The target is a bacterial Regulator of ribonuclease activity B domain-containing protein.

Target sequence: MIAKEILIEFFDETRKLKANGKARFDINKECRWSYFFTDVNRDKLAEAGRHLEEIGYEVRGFLDPSPDDECQTIFLRFDRVETHTPESLFERNASLYALADRFELDSYDGMDVGALDGP

Starting minibinder sequence: MKIEVIKLPKAVIVFLIDDKGEVQFAFLPAKKKGAYEYFKKSLYDGSIYKGFTKELLEDLKEKLK

This is the structural model for those sequences.
Amino acid sequence: MIAKEILIEFFDETRKLKANGKARFDINKECRWSYFFTDVNRDKLAEAGRHLEEIGYEVRGFLDPSPDDECQTIFLRFDRVETHTPESLFERNASLYALADRFELDSYDGMDVGALDGP
Amino acid sequence: MKIEVIKLPKAVIVFLIDDKGEVQFAFLPAKKKGAYEYFKKSLYDGSIYKGFTKELLEDLKEKLK
Repeated sequence: MIAKEILIEFFDETRKLKANGKARFDINKECRWSYFFTDVNRDKLAEAGRHLEEIGYEVRGFLDPSPDDECQTIFLRFDRVETHTPESLFERNASLYALADRFELDSYDGMDVGALDGP
Repeated sequence: MKIEVIKLPKAVIVFLIDDKGEVQFAFLPAKKKGAYEYFKKSLYDGSIYKGFTKELLEDLKEKLK
């Protein structure tokens, strides 16, 4: 699980970019957050995806392995428009790790943040 | 499009930067090595980061070392 100290650093580095006029979004405000589950079984990811939609996430789709990948890991991307602090993101990560365990997925593999109108 | 990487003792932060020099996304992978696999798959998929190129992927790989 990503340590809270790392989330604090993530917010600090991203805030520096906004303060210097180099970011399209303000991490302190409402942003588009993307989260990633991984597994080799696409059907398990799809089942988790249906549940995620029921609880308010936008499932964006799958990132399938390329032909030259040694690993057959698939990523499921799901988004939510929301505001976080390092503390609330830590709690969100804890719940997503637990959800990945509930669906017996290989991992919860992190998040990204961007502008509301991002891909 | 450019990539910048901030290396922390137990994590990496990846920024995708547009042609105007502004950060589009800030990505925090759960594992340091996960960033490469994520962006490599995004290159083949093409739907998430359409400006992402093989040159950028090689640059990311070098910056993650």

All structures and changes in binding described here are computed predictions rather than measurements.

## Round 1: I13K+Y44I

The starting design is the first reference, meaning the best design so far. Its Ile13 touches target Phe10 and Glu13, and its Tyr44 lies against target Ser66 and Pro67. Provided I13K+Y44I is present, the binder's hold is predicted to loosen greatly. Lys13 forms a salt bridge with target Glu13, but neighbouring binder residues lose their packing on target Glu9 and Glu13, and Ile44 loses target Pro67. The charge pair apparently cannot replace that packing.

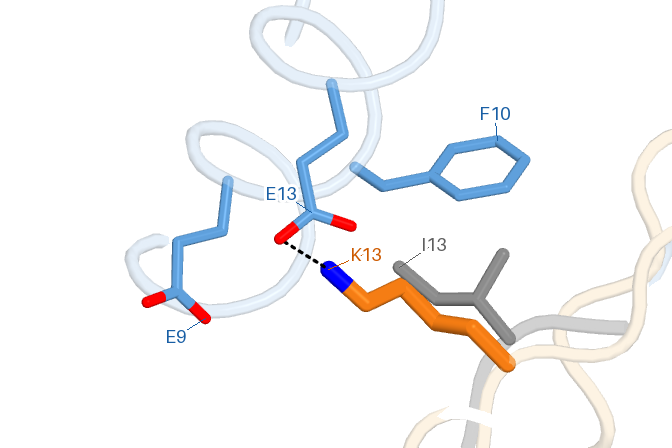
I13K beside target Glu9, Phe10 and Glu13, with the old side chain gray, the new one orange and target residues blue. Dashes in these pictures mark polar contacts in a single prediction; the text counts only contacts that most of the models share.

## Round 2: L28I

Leu28, on the binder's third strand, nestles among target Ile2, Ile6, Phe10 and Met111. All told, the L28I variant is predicted to bind more weakly. Ile28 keeps the backbone hydrogen bond to target Met111 but no longer packs against that residue or target Ile6. Branching next to the backbone probably suits this hydrophobic pocket less well.

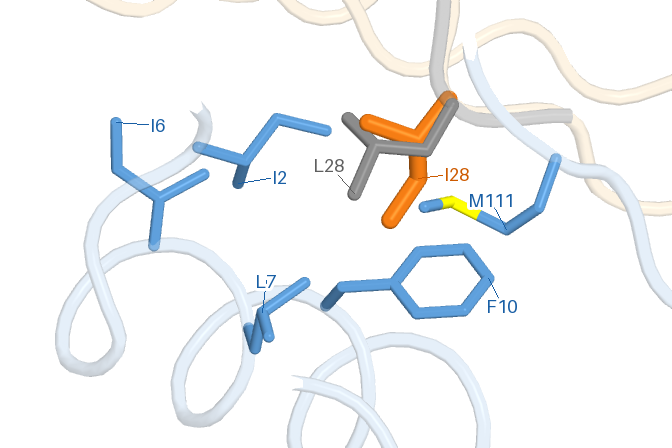
L28I among target Ile2, Ile6, Phe10 and Met111.

## Round 3: V23Y+A26W

Binder Val23 touches target Leu17 and Ala23, binder Ala26 touches target Phe10, and both make backbone hydrogen bonds across the interface. With V23Y+A26W, the modelled grip is far worse. The variant cannot be placed reliably, so its contacts are unknown. Aromatic bulk may keep the third strand from pairing with the target.

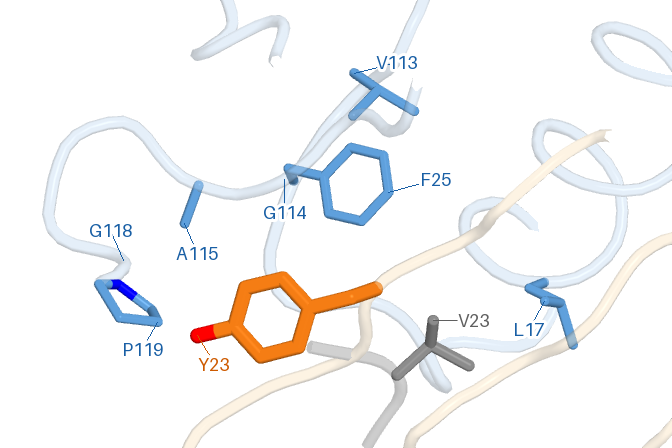
V23Y laid onto the reference pose, near target Leu17, Phe25 and Val113.

## Round 4: A30T+K40I

Binder Ala30, in a loop, bonds backbone to backbone with target Asp109, while Lys40, in the first helix, forms a salt bridge with target Asp69. A30T+K40I is expected to lower affinity. Thr30 hydrogen-bonds to target Tyr108 and Asp109 but loses the original backbone pairing, and Ile40 only grazes the target. Either lost polar interaction could be responsible.

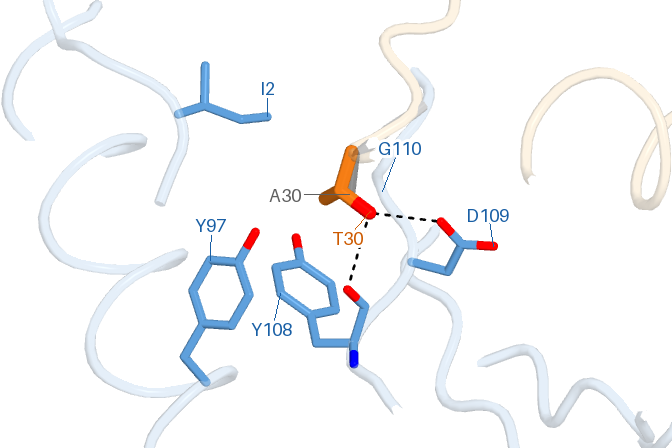
A30T near target Ile2, Tyr108, Asp109 and Gly110.

## Round 5: A26L+A30N

These two binder alanines rest against target Phe10 and Asp109, respectively. The modelled complex with the A26L+A30N variant is less tight than with the reference. Leu26 reaches target Thr14 and Phe25, and Asn30 hydrogen-bonds to target Tyr97 and Tyr108, yet binder Val23 loses its backbone bond to target Arg24. The larger side chains may gain contacts by displacing the strand.

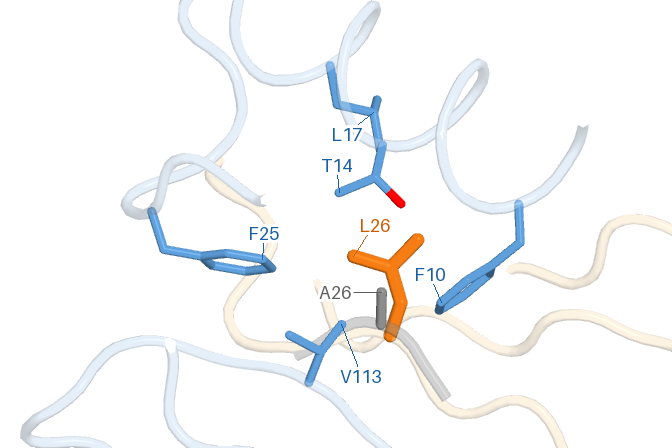
A26L near target Phe10, Thr14, Phe25 and Val113.

## Round 6: L28I+K40Y

Binder Leu28 occupies the pocket beside target Phe10, and binder Lys40 pairs with target Asp69. Provided L28I+K40Y is present, the hold is expected to loosen sharply. No dependable bound arrangement emerges. Since L28I alone costs less, Tyr40 probably adds to the penalty, perhaps by removing the salt bridge.

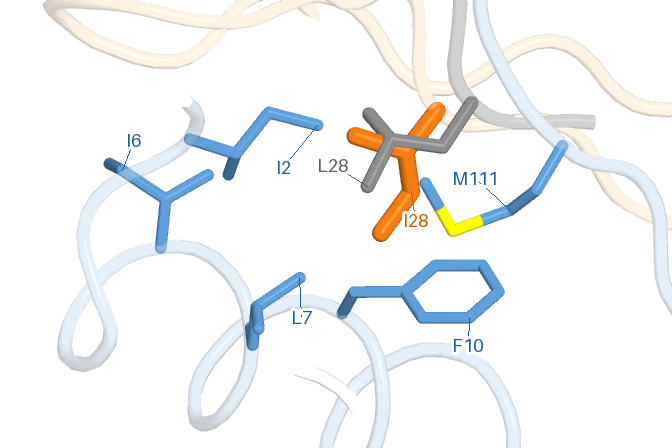
L28I beside target Ile2, Ile6, Leu7, Phe10 and Met111.

## Round 7: L28V+K41F

The binder's pocket-filling Leu28 changes together with Lys41, which touches target Leu63 and Phe75, pairs with Asp69 and bonds to the Thr73 backbone. All told, the L28V+K41F variant is computed to bind more weakly. Val28 misses target Ile6, while Phe41 meets target Pro65 and Phe75 but makes neither polar interaction. Valine branches like isoleucine, which suggests the same poor fit.

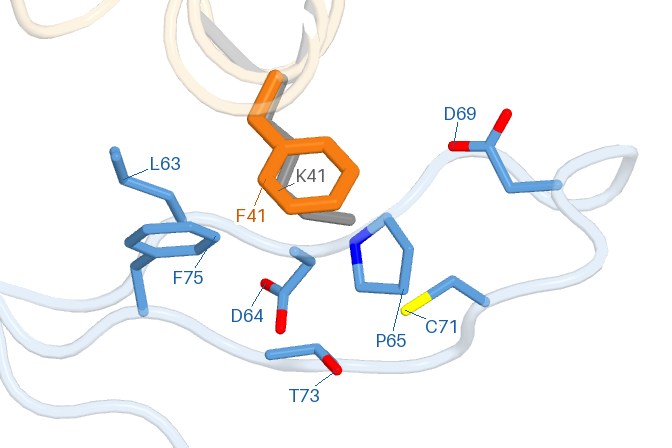
K41F near target Leu63, Pro65, Asp69, Thr73 and Phe75.

## Round 8: L8D

Leu8, on the binder's first strand, leans on target Glu9. With L8D, the predicted grip is about the same, and the edit is not retained. Asp8 puts a like charge near that glutamate, but binder Phe15 and Val23 gain packing on target Thr14 and Phe25, respectively, possibly offsetting the repulsion.

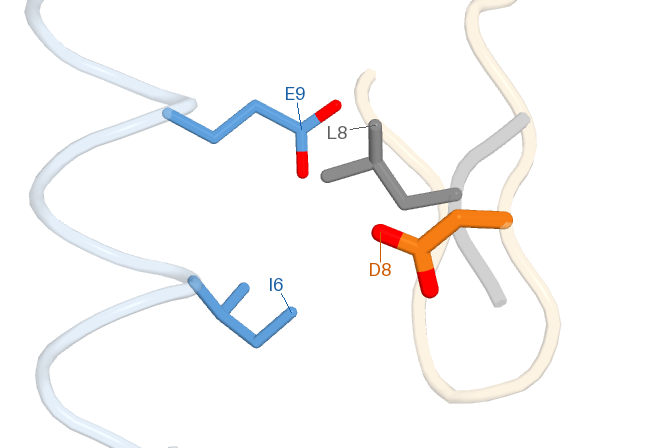
L8D beside target Ile6 and Glu9.

## Round 9: L8Y+E22I

Binder Leu8 touches target Glu9, and Glu22, on the third strand, lies against target Lys22 and Arg24. L8Y+E22I is expected to raise affinity. Both positions keep their partners, while Tyr8 adds target Ile6 and Ile22 adds target Ala23. Broader nonpolar packing is the likely reason, although neither edit is tested alone. Both enter the reference.

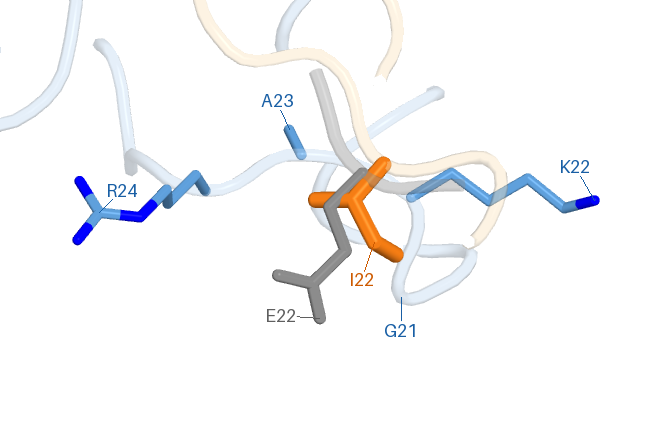
E22I beside target Lys22, Ala23 and Arg24.

## Round 10: L28I+A30H

Binder Leu28 and Ala30 pair with the backbone of target Met111 and Asp109. The complex with the L28I+A30H variant is predicted to be less tight than with the reference. His30 spreads over target Ile2, Tyr97 and Tyr108 to Gly110, and Ile28 stays in the pocket, but binder Val23 loses target Leu17. L28I, already unfavourable alone, may suffice to explain the decline.

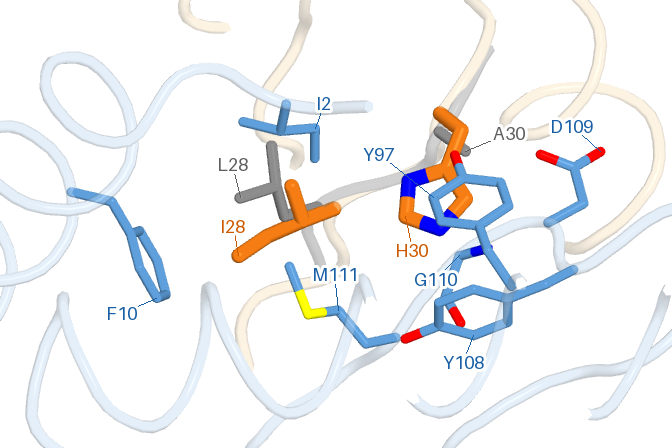
L28I+A30H near target Ile2, Phe10, Tyr97, Asp109 and Met111.

## Round 11: K41L+Y44F

Binder Lys41 makes polar contacts with target Asp69 and Thr73, while binder Tyr44 touches target Ser66 and hydrogen-bonds to Asp68. Provided K41L+Y44F is present, the modelled hold stays about level, and the reference stands. Leu41 lies against target Leu63, Pro65 and Phe75, whereas Phe44 finds no lasting partner. Hydrophobic packing may compensate for the missing polar bonds.

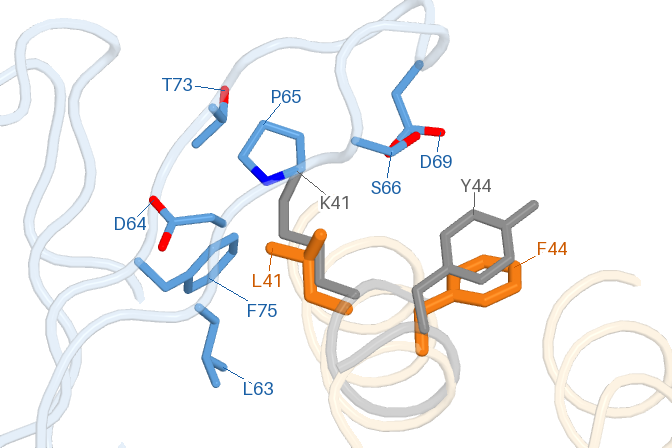
K41L+Y44F near target Leu63, Pro65, Ser66, Asp69 and Phe75.

## Round 12: D45N

Asp45, in the loop after the binder's first helix, touches target Leu63. All told, the D45N variant is predicted to bind more strongly. Asn45 keeps that contact and hydrogen-bonds to the backbone of target Asp64, while binder Lys41 shifts toward target Asp64 and Pro65. The amide probably helps by offering a hydrogen-bond donor and removing negative charge beside an acidic loop. D45N is carried forward.

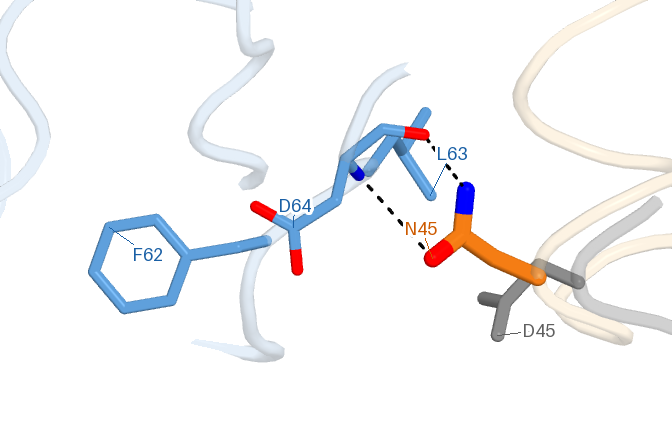
D45N beside target Phe62, Leu63 and Asp64.

## Round 13: P29F+G34T

Pro29, ending the binder's third strand, only brushes target Ile2, Asp109 and Gly110, and Gly34, in its first helix, scarcely reaches target Phe75. With P29F+G34T, the binder is predicted to grip better. Phe29 settles against target Phe36 and Gly110, and Thr34 against target Phe75 and Asp109. The pair seems to fill underused space, though their separate contributions are unknown. Both join the reference.

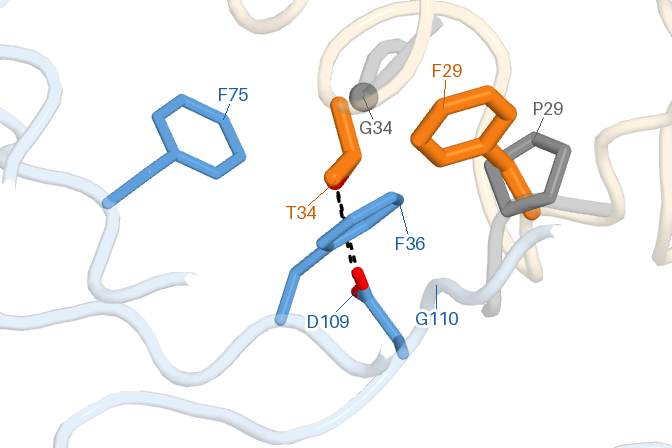
P29F+G34T near target Phe36, Phe75, Asp109 and Gly110.

## Round 14: Y38M

From the binder's first helix, Tyr38 covers target Phe36, Leu63 and Phe75 and hydrogen-bonds to Arg77. Y38M is expected to leave affinity essentially intact, and is not adopted. Met38 keeps the hydrophobic partners but loses target Arg77, suggesting that nonpolar coverage matters more here than the hydroxyl.

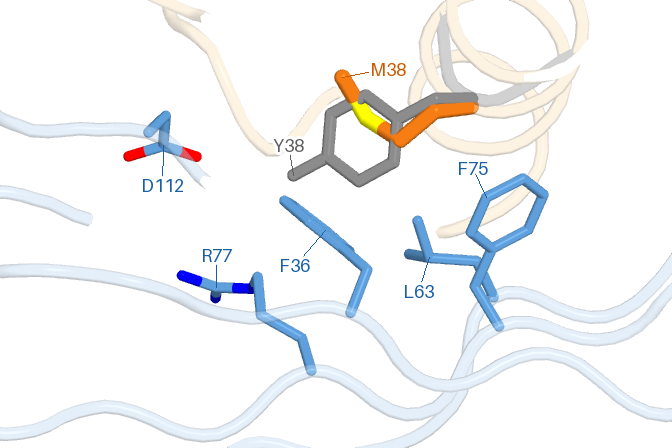
Y38M among target Phe36, Leu63, Phe75 and Arg77.

## Round 15: G21S

Gly21, on the binder's third strand, makes only glancing contact with target Lys22. The modelled complex with the G21S variant is about as tight as with the reference, which is kept. Ser21 likewise hardly meets the target, so its hydroxyl probably has little to contribute.

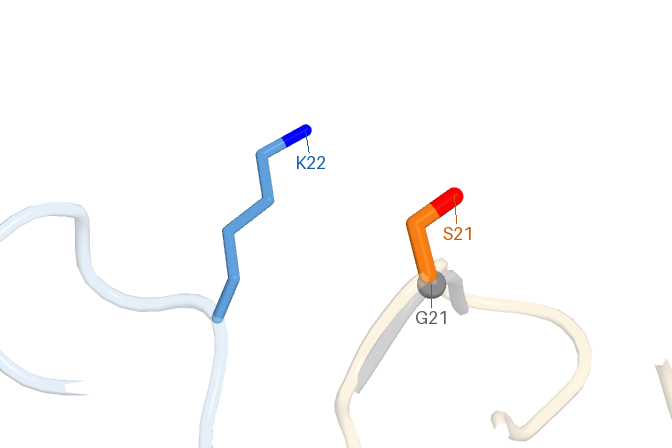
G21S beside target Lys22.

## Round 16: A30G+Y38L

Binder Ala30 touches target Ile2 and Asp109, while binder Tyr38 spans target Phe36, Leu63, Phe75 and Arg77. Provided A30G+Y38L is present, the predicted hold is largely unchanged, and neither edit is kept. Gly30 preserves the backbone bond to target Asp109, and Leu38 still meets target Phe36 and Phe75. These surviving interactions appear sufficient.

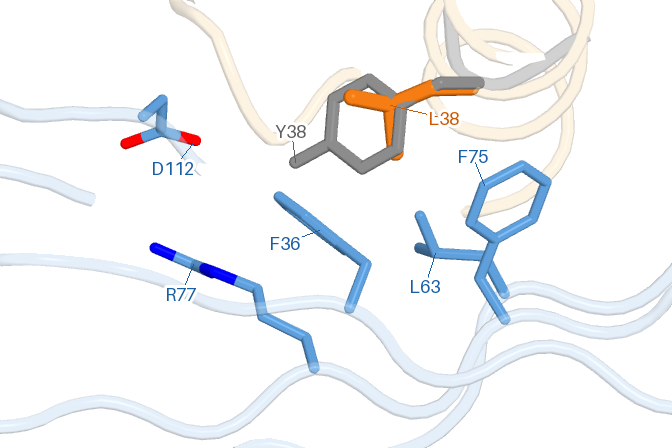
Y38L among target Phe36, Leu63, Phe75 and Arg77.

## Round 17: A26H+Y38L

Binder Ala26 touches target Phe10 and pairs with the Val113 backbone, while binder Tyr38 covers the patch around target Phe75. All told, the A26H+Y38L variant is predicted to bind far more weakly. Leu38 stays on that patch and His26 reaches target Thr14 and Phe25, but binder Val23 loses its packing on target Ala23 and its backbone bond to Arg24. Because Y38L is tolerated alongside A30G, crowding by His26 is the likelier cause.

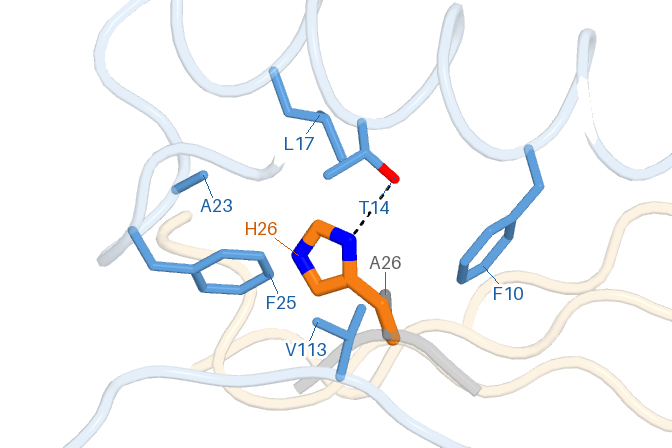
A26H near target Phe10, Thr14, Ala23, Phe25 and Val113.

## The resulting design and the target's preferences

The best design of the series is L8Y+E22I+P29F+G34T+D45N, predicted to bind far better than the start.

Its sequence: MKIEVIKYPKAVIVFLIDDKGIVQFAFLFAKKKTAYEYFKKSLYNGSIYKGFTKELLEDLKEKLK

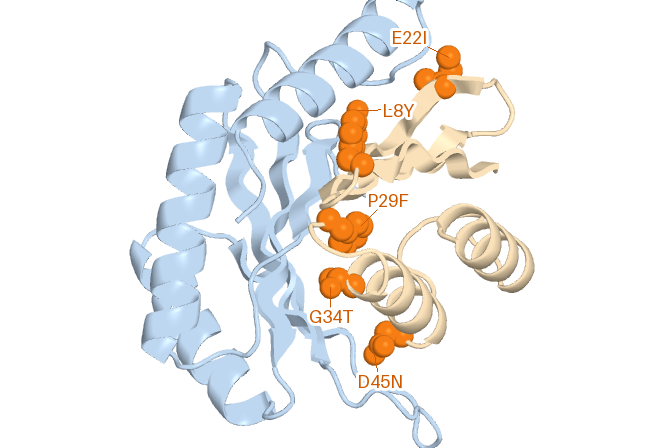
The final complex, with the target pale blue, the binder pale orange and side chains that differ from the start as orange spheres.

The predictions favour a binder whose third strand and adjoining loop keep their backbone bonds to the target: position 23 to target Lys22 and Arg24, 26 to Val113, 28 to Met111 and 30 to Asp109. This stretch fares best with alanine at 26, leucine at 28 and a small residue at 30. Around it, they favour added packing from binder Tyr8 with Ile22, and Phe29 with Thr34.

On the binder's helical side, tyrosine, methionine or leucine at 38 can cover target Phe36 and Phe75. Beside the target's acidic loop, the predictions prefer asparagine to aspartate at binder position 45 and probably favour keeping Lys40, whereas position 41 appears to accept leucine.

They disfavour β-branched residues at binder position 28 and, on the evidence of paired edits only, bulk at 26 and possibly at 23 or 30, as well as lysine at 13. Extra side-chain contacts do not appear to repay the loss of backbone pairing.